The target is a bacterial inorganic diphosphatase.

Target sequence: MDKIIGTIVKGHIDRPLGSAHPDYPDMIYPINYGYVDDVFAADGEEQDVYVFGTNEPIETFEGKVIAVYHRTNDNEDKWIVSLDGTDYSDEDILSAIEFQEQYFEGELLR

Starting minibinder sequence: QRRRFSKREIRTMRYAFVYSLSRMPTDAQVMRLLRRPLNRRAVRIIYRNRGKFSAKSRALIERAMRVLRELERQ

The two are predicted to dock like this:
């Protein structure tokens, strides 16, 4: 977990900033959300990521992993990527991902 | 054709569905949501996995399951 923090990763955005969830369109993504290329989580799917550092929707990213959000009741982590390497505060990170993470229990690790 | 949720779709469906439930204070609103078979299927999925959610979210899920059972008794 802490081995990945500080590394540069690449991936794709499938929930661009400003987009609606395809099945529940009242839910709007206020941040770019996607996955890291060629990294797989315990369930066999790609590793999910929140991408910080832009106010624009993007399709792909390359950036630094600055933290991991670990869900304590679930076997899922979400990686936090900073496009420019800015080291956002815990409060800023948690506030930005609350739209989705408020329904689960977790902790930010770095 | 009958639509199923993929594993990745389940990951984001969980958030979006509970978000939708949190905005539906009445059983009538939840019943309207459950008119669609996809949403009835969603309730069963998240109910089975309700232990992965916060206590607040679990309460929303349990209410949705109660409403689903009432709908199915009609």
């Amino acid at each position: 977990m802490d081995k990945i923090i500080g590394t540069i990763v690449k991936g794709h955005i499938d929930r661009p900033l400003g987009s609606a969830h395809p099945d529940y369109p009242d839910m709007i993504y206020p941040i770019n959300y996607g996955y890291v290329d060629d990294v797989f989580a315990a369930d066999g799917e790609e590793q999910d990521v929140y991408v910080f550092g832009t106010n624009e929707p993007i399709e792909t990213f390359e950036g630094k992993v600055i933290a991991v959000y670990h869900r304590t009741n679930d076997n899922e982590d979400k990686w936090i990527v900073s496009l420019d390497g800015t080291d956002y505060s815990d409060e800023d990170i948690l506030s930005a991902i609350e739209f989705q993470e408020q329904y689960f229990e977790g902790e930010l690790l770095r | 054709q009958r639509r199923r949720f993929s594993k990745r779709e389940i990951r984001t469906m969980r958030y979006a569905f509970v978000y939708s439930l949190s905005r539906m204070p009445t059983d009538a609103q939840v019943m309207r949501l459950l008119r669609r078979p996809l949403n009835r299927r969603a309730v069963r999925i998240i109910y089975r996995n309700r232990g992965k959610f916060s206590a607040k979210s679990r309460a929303l899920i349990e209410r949705a399951m109660r409403v689903l059972r009432e709908l199915e008794r009609q």

All structures and binding effects described here are computed rather than measured.

The first mutant carries Asn39Leu in helix 3 of the binder, where the asparagine hydrogen-bonds to the target's Tyr24. Predicted binding goes down, so the starting design remains the parent, the best design so far and the one that receives the next edit. The mutant cannot be placed reliably on the target. Leucine's side chain cannot form a hydrogen bond, which may explain the loss.

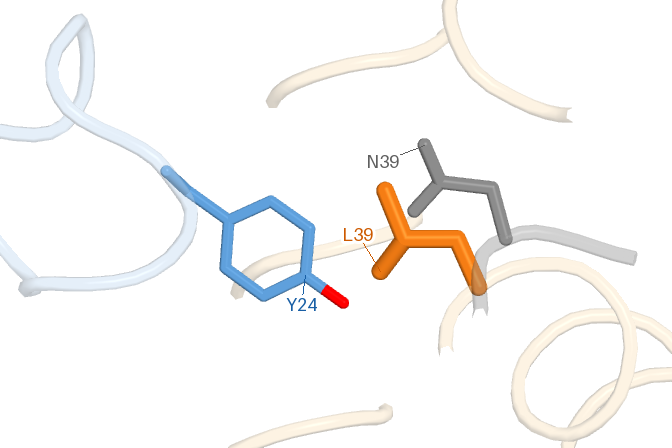
Asn39Leu beside target Tyr24, with the old side chain in gray, the new one in orange and the target in blue. Here and below, any dashes link polar atoms that lie close in one sampled model; the discussion ignores those that don't recur across predictions.

Val18Phe in helix 1 comes paired with Ser54Tyr in a loop. The valine rests against the target's Tyr103, and the serine makes a backbone-to-backbone hydrogen bond with the same residue. This mutant is predicted to be a far poorer binder than the parent. Its position is uncertain, but adding aromatic rings around Tyr103 plausibly crowds the site.

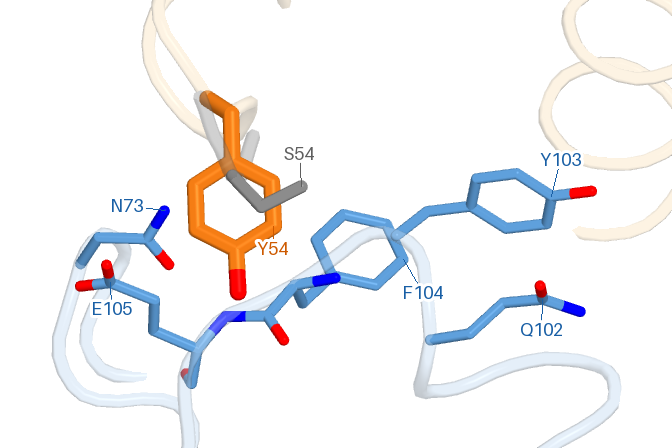
Ser54Tyr with target Gln102, Tyr103, Phe104 and Glu105.

Ala16Leu enlarges a helix 1 residue nestled among the target's His21, Tyr24 and Met27. According to the prediction, it makes the binder much worse at holding the target. No dependable arrangement emerges, and the likely reason is that a space suited to a methyl group cannot take leucine.

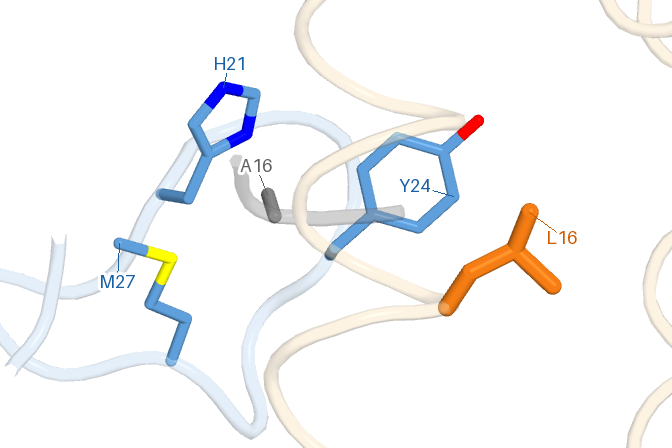
Ala16Leu laid onto the parent's pose, among target His21, Tyr24 and Met27.

The next mutant combines Arg8Tyr and Ser20Leu in helix 1. The arginine forms salt bridges with the target's Asp14 and Asp48 and lies against its Tyr35, while the serine only grazes its Tyr24. The expected effect is a looser hold. The new contacts are unresolved. Removing a positive charge from beside the aspartates is a plausible cost, though the leucine may contribute.

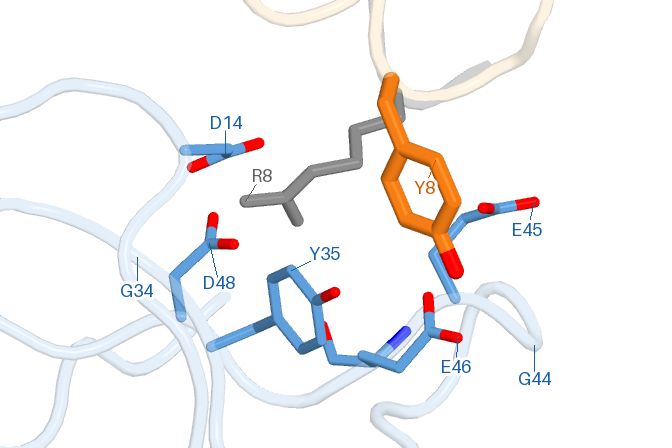
Arg8Tyr laid onto the parent's pose, near target Asp14, Tyr35 and Asp48.

Phe17Leu in helix 1 and Lys52Thr in helix 3 alter residues that touch the target's Tyr24 and Asp74, respectively. When they are introduced, predicted binding is greatly improved, and this mutant becomes the parent. Both new side chains keep the old partners. The binder's Tyr15 trades a hydrogen bond to target Lys78 for one to Glu101, and the binder's Ser54 adds one to the backbone of target Tyr103. Smaller side chains may let the binder settle better, but this mutant alone cannot say which edit matters.

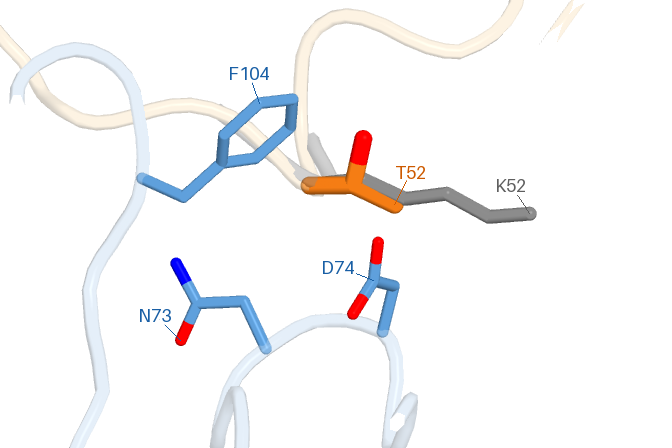
Lys52Thr with target Asn73, Asp74 and Phe104.

Ser22Ile in helix 1 is paired with Ser57Tyr in helix 4. The binder's Ser22 just brushes target Tyr103, while its Ser57 leans on that tyrosine and hydrogen-bonds to its backbone. Here the edits sharply lower predicted binding. Both new side chains touch Tyr103, but the hydrogen bond from position 57 disappears, as do those just gained by the binder's Tyr15 and Ser54. The added bulk probably shifts the binder out of its seat.

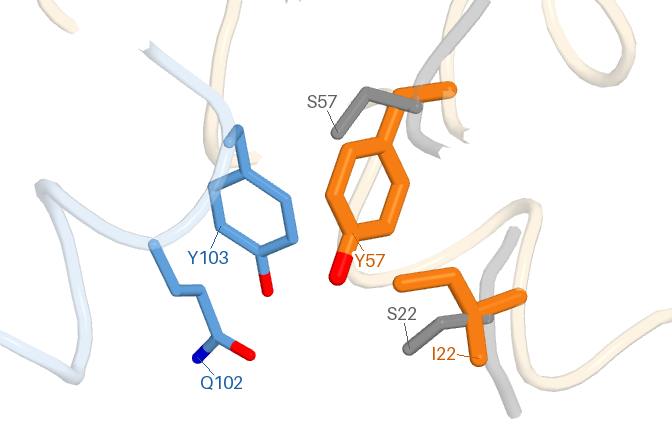
Ser57Tyr and Ser22Ile around target Gln102 and Tyr103.

Phe5Asp changes a loop residue that scarcely reaches target Asp23, and Arg14Val accompanies it in helix 1. The arginine forms salt bridges with the target's Asp74 and Glu76, touches its Phe104 and lies near its like-charged Arg71. Computed binding goes down steeply, and the complex has no trustworthy structure. Lost salt bridges could be responsible, as could a new negative charge near an acidic surface.

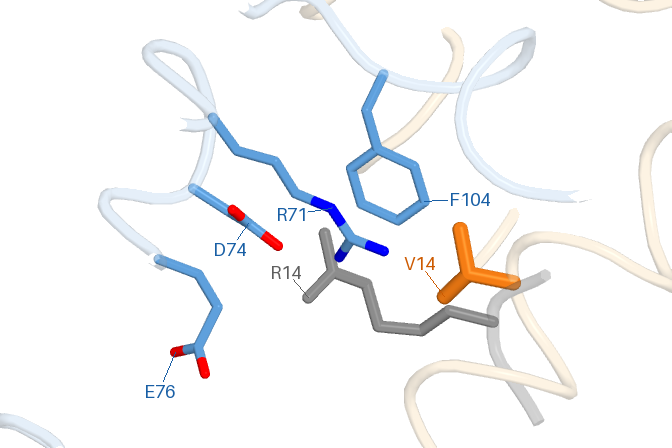
Arg14Val with target Arg71, Asp74, Glu76 and Phe104.

Phe5Ile in the same loop joins Leu38Tyr in helix 3, replacing residues that make only glancing contact with target Asp23. The prediction points to a poorer binder than the parent. The isoleucine has no steady partner, while the tyrosine hydrogen-bonds to Asp23 and lies against it and target Tyr24. These added contacts do not explain the decline.

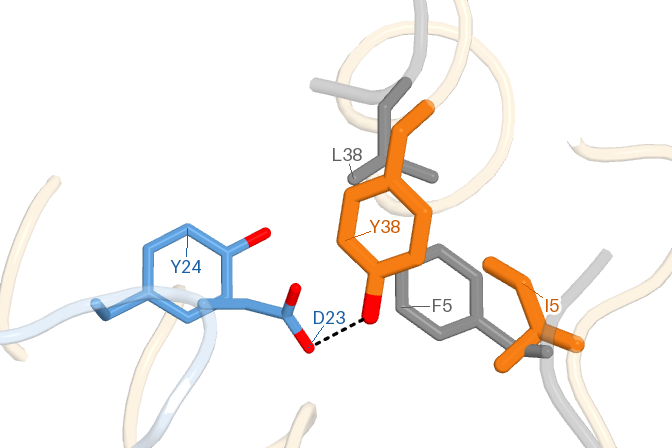
Leu38Tyr and Phe5Ile with target Asp23 and Tyr24.

Ser57Gly removes the helix 4 side chain that touches target Tyr103 and hydrogen-bonds to its backbone. According to the prediction, the binder now holds the target better, and the edit is carried forward. Glycine hardly touches Tyr103, but the binder's Ser22 now hydrogen-bonds to that tyrosine, and the binder's Lys56 rests on it while bonding to target Gln102. The binder's Tyr15 loses touch with target Met27. Making room at position 57 seems to let its neighbors engage.

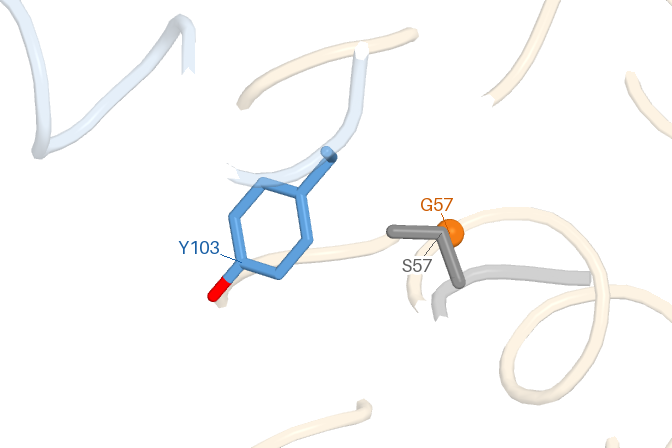
Ser57Gly beside target Tyr103.

Leu17Lys and Ser22Tyr both fall in helix 1. The leucine sits against target Tyr24, and the serine touches and hydrogen-bonds to target Tyr103. The modelled hold becomes far looser, with no clear binding geometry. A charge may be unwelcome against the ring of Tyr24, or the new tyrosine may be too large for its place.

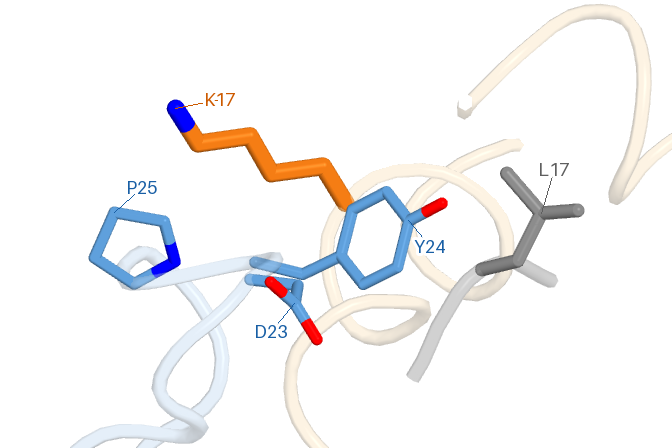
Leu17Lys laid onto the parent's pose, near target Asp23, Tyr24 and Pro25.

Tyr15Pro replaces a helix 1 residue that hydrogen-bonds to the target's Arg71 and Glu101 and contacts its Gln100, Glu101 and Phe104. With this edit, predicted binding is improved, and the mutant becomes the parent. Proline keeps the contacts with Gln100 and Phe104 without the hydrogen bonds. The binder's Arg23 comes to rest on target Asp26, while its Ser22 loses the bond to target Tyr103. Proline usually strains a helix, so the contacts explain this only partly, but a compact ring may fit here more easily than tyrosine.

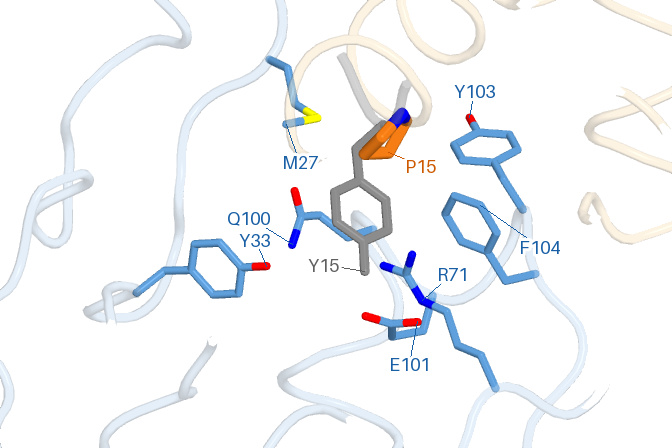
Tyr15Pro with target Arg71, Gln100, Glu101 and Phe104.

Met13Ala and Leu17Val shorten helix 1 side chains that both lie against target Tyr24. Here the pair lowers predicted binding. Valine still reaches Tyr24, but alanine barely does, and the binder's Arg23 loses its salt bridge to target Asp26. Thinner hydrophobic cover over Tyr24 is a likely cause.

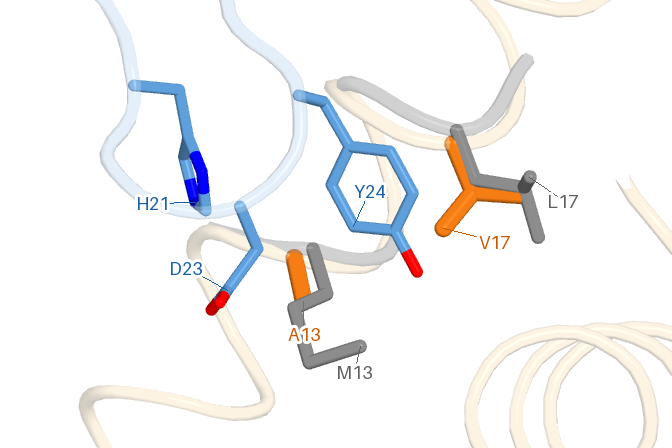
Met13Ala and Leu17Val with target His21, Asp23 and Tyr24.

Thr52Lys restores the original helix 3 residue where threonine touches target Asp74. Predicted binding stays about where it was, and the parent keeps threonine. Lysine adds a salt bridge to Asp74, perhaps offset by the cost of taking water away from the charges. This hints that Phe17Leu drove the earlier paired gain, although the surrounding sequence has since changed.

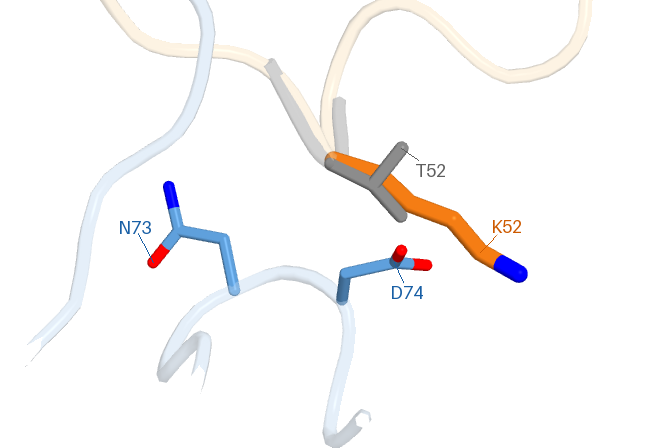
Thr52Lys beside target Asn73 and Asp74.

Arg11Gln in helix 1 comes with Phe53Lys in a loop. The arginine forms salt bridges with the target's Asp43, Asp48 and Glu76 and bonds to the backbone of its Glu46, while the phenylalanine lies against target Tyr103 and Phe104. The mutant is expected to be a much poorer binder than the parent. It finds no convincing placement, plausibly because it gives up both a charge in an acidic cluster and an aromatic contact.

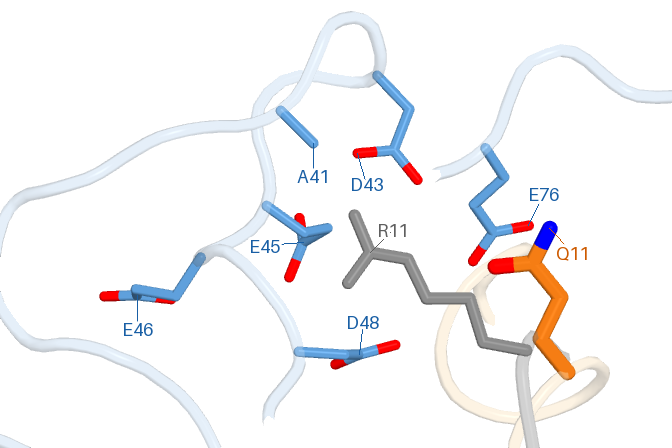
Arg11Gln laid onto the parent's pose, among target Asp43, Glu46, Asp48 and Glu76.

Arg23Lys alters the helix 1 residue that rests on target Asp26 and forms a salt bridge with it. By the prediction, the binder is no better or worse at holding the target, so arginine stays. Lysine makes no lasting contact, which suggests that this salt bridge contributes little.

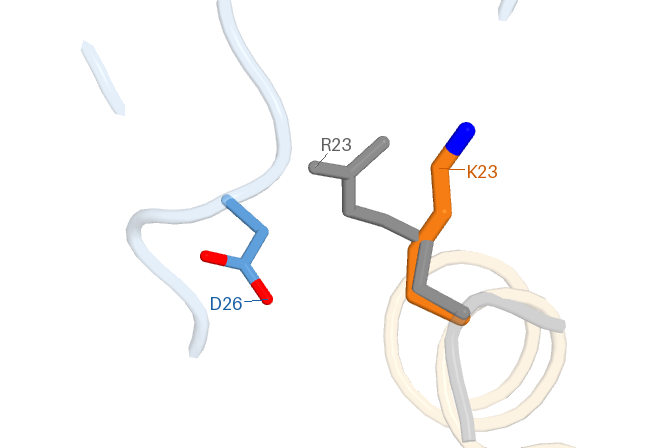
Arg23Lys beside target Asp26.

Thr12Glu puts an acid in helix 1, where threonine hydrogen-bonds to the target's Arg15 and His21. The computed hold is neither tighter nor looser, and the parent stands. Glutamate trades those bonds for a salt bridge with Arg15 but also sits near target Asp14, so gains and costs may cancel.

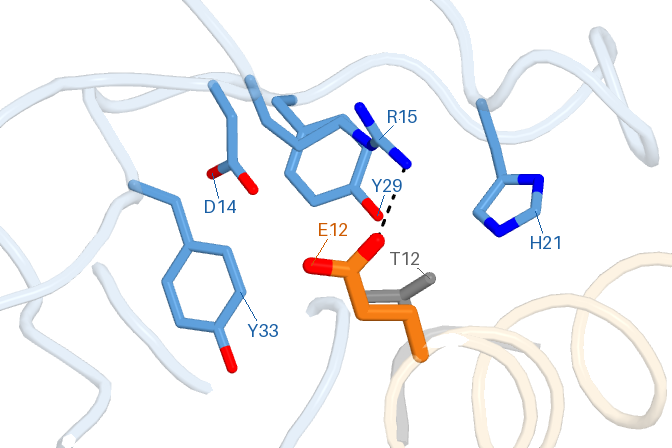
Thr12Glu with target Asp14, Arg15 and His21.

Arg11Lys changes the helix 1 side chain that pairs with the target's Asp43, Asp48 and Glu76. When it is introduced, predicted binding is left essentially unchanged, and arginine is retained. Lysine keeps those salt bridges while losing the bond to the backbone of target Glu46. Positive charge appears to matter more here than the group that carries it.

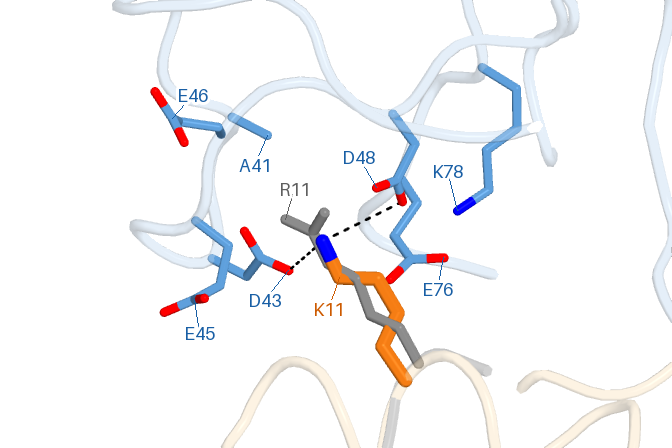
Arg11Lys among target Asp43, Glu46, Asp48 and Glu76.

Ala16Val adds a branch to the helix 1 residue lying against the target's His21, Tyr24 and Met27. Here the edit lowers predicted binding. Valine keeps these partners, but the binder's Thr12 loses its hydrogen bonds to target Arg15 and His21. Together with the larger drop for leucine, this suggests a tight space where the penalty grows with size.

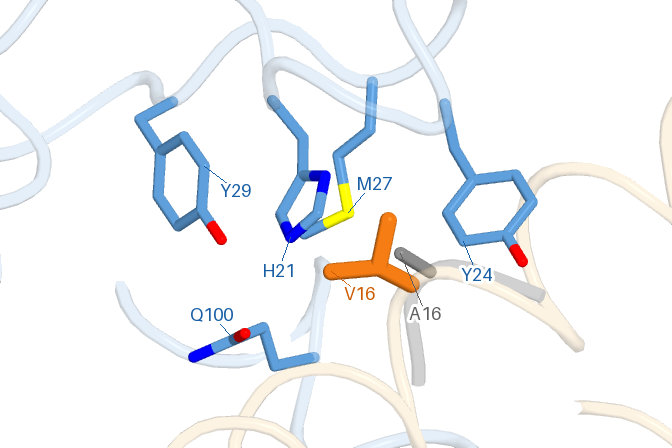
Ala16Val among target His21, Tyr24 and Met27.

The best design overall carries Tyr15Pro, Phe17Leu, Lys52Thr and Ser57Gly, and its interface is modelled with confidence. It is predicted to bind far better than the start.

Final sequence: QRRRFSKREIRTMRPALVYSLSRMPTDAQVMRLLRRPLNRRAVRIIYRNRGTFSAKGRALIERAMRVLRELERQ

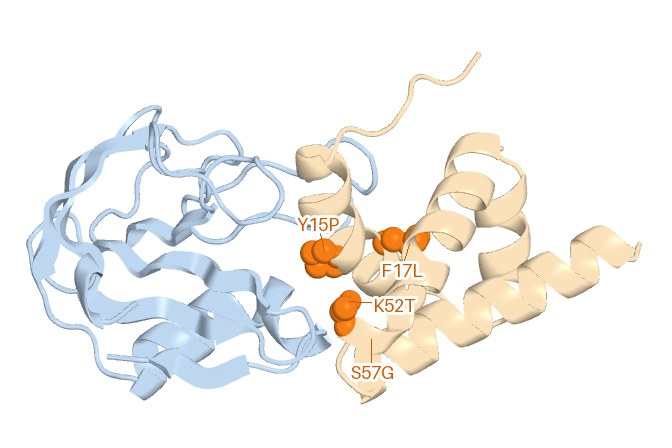
The whole final complex, with the target in pale blue, the binder in pale orange and the side chains that differ from the start as orange spheres.

Against this target, the predictions favor a binder whose helix 1 brings positive charge to the acidic surface. Binder Arg8 meets target Asp14 and Asp48, arginine or lysine at position 11 meets target Asp43, Asp48 and Glu76, and binder Arg14 meets target Asp74. They also favor medium-sized hydrophobic residues at binder positions 13 and 17 against target Tyr24, with a hydrogen bond from binder Asn39. Around the target's Tyr103 and Phe104, the binder's Val18, Tyr19, Phe53 and Ser54 supply much of the contact. Many of these preferences rest on paired edits or modelled contacts alone.

Single edits give the clearest guidance, favoring compact residues in the binder: proline at 15, alanine at 16 and glycine at 57. Salt bridges from positions 12, 23 and 52 make little predicted difference. The predictions argue against enlarging position 16, crowding target Tyr103, thinning the cover over target Tyr24, or removing the positive charges at binder positions 8, 11 and 14.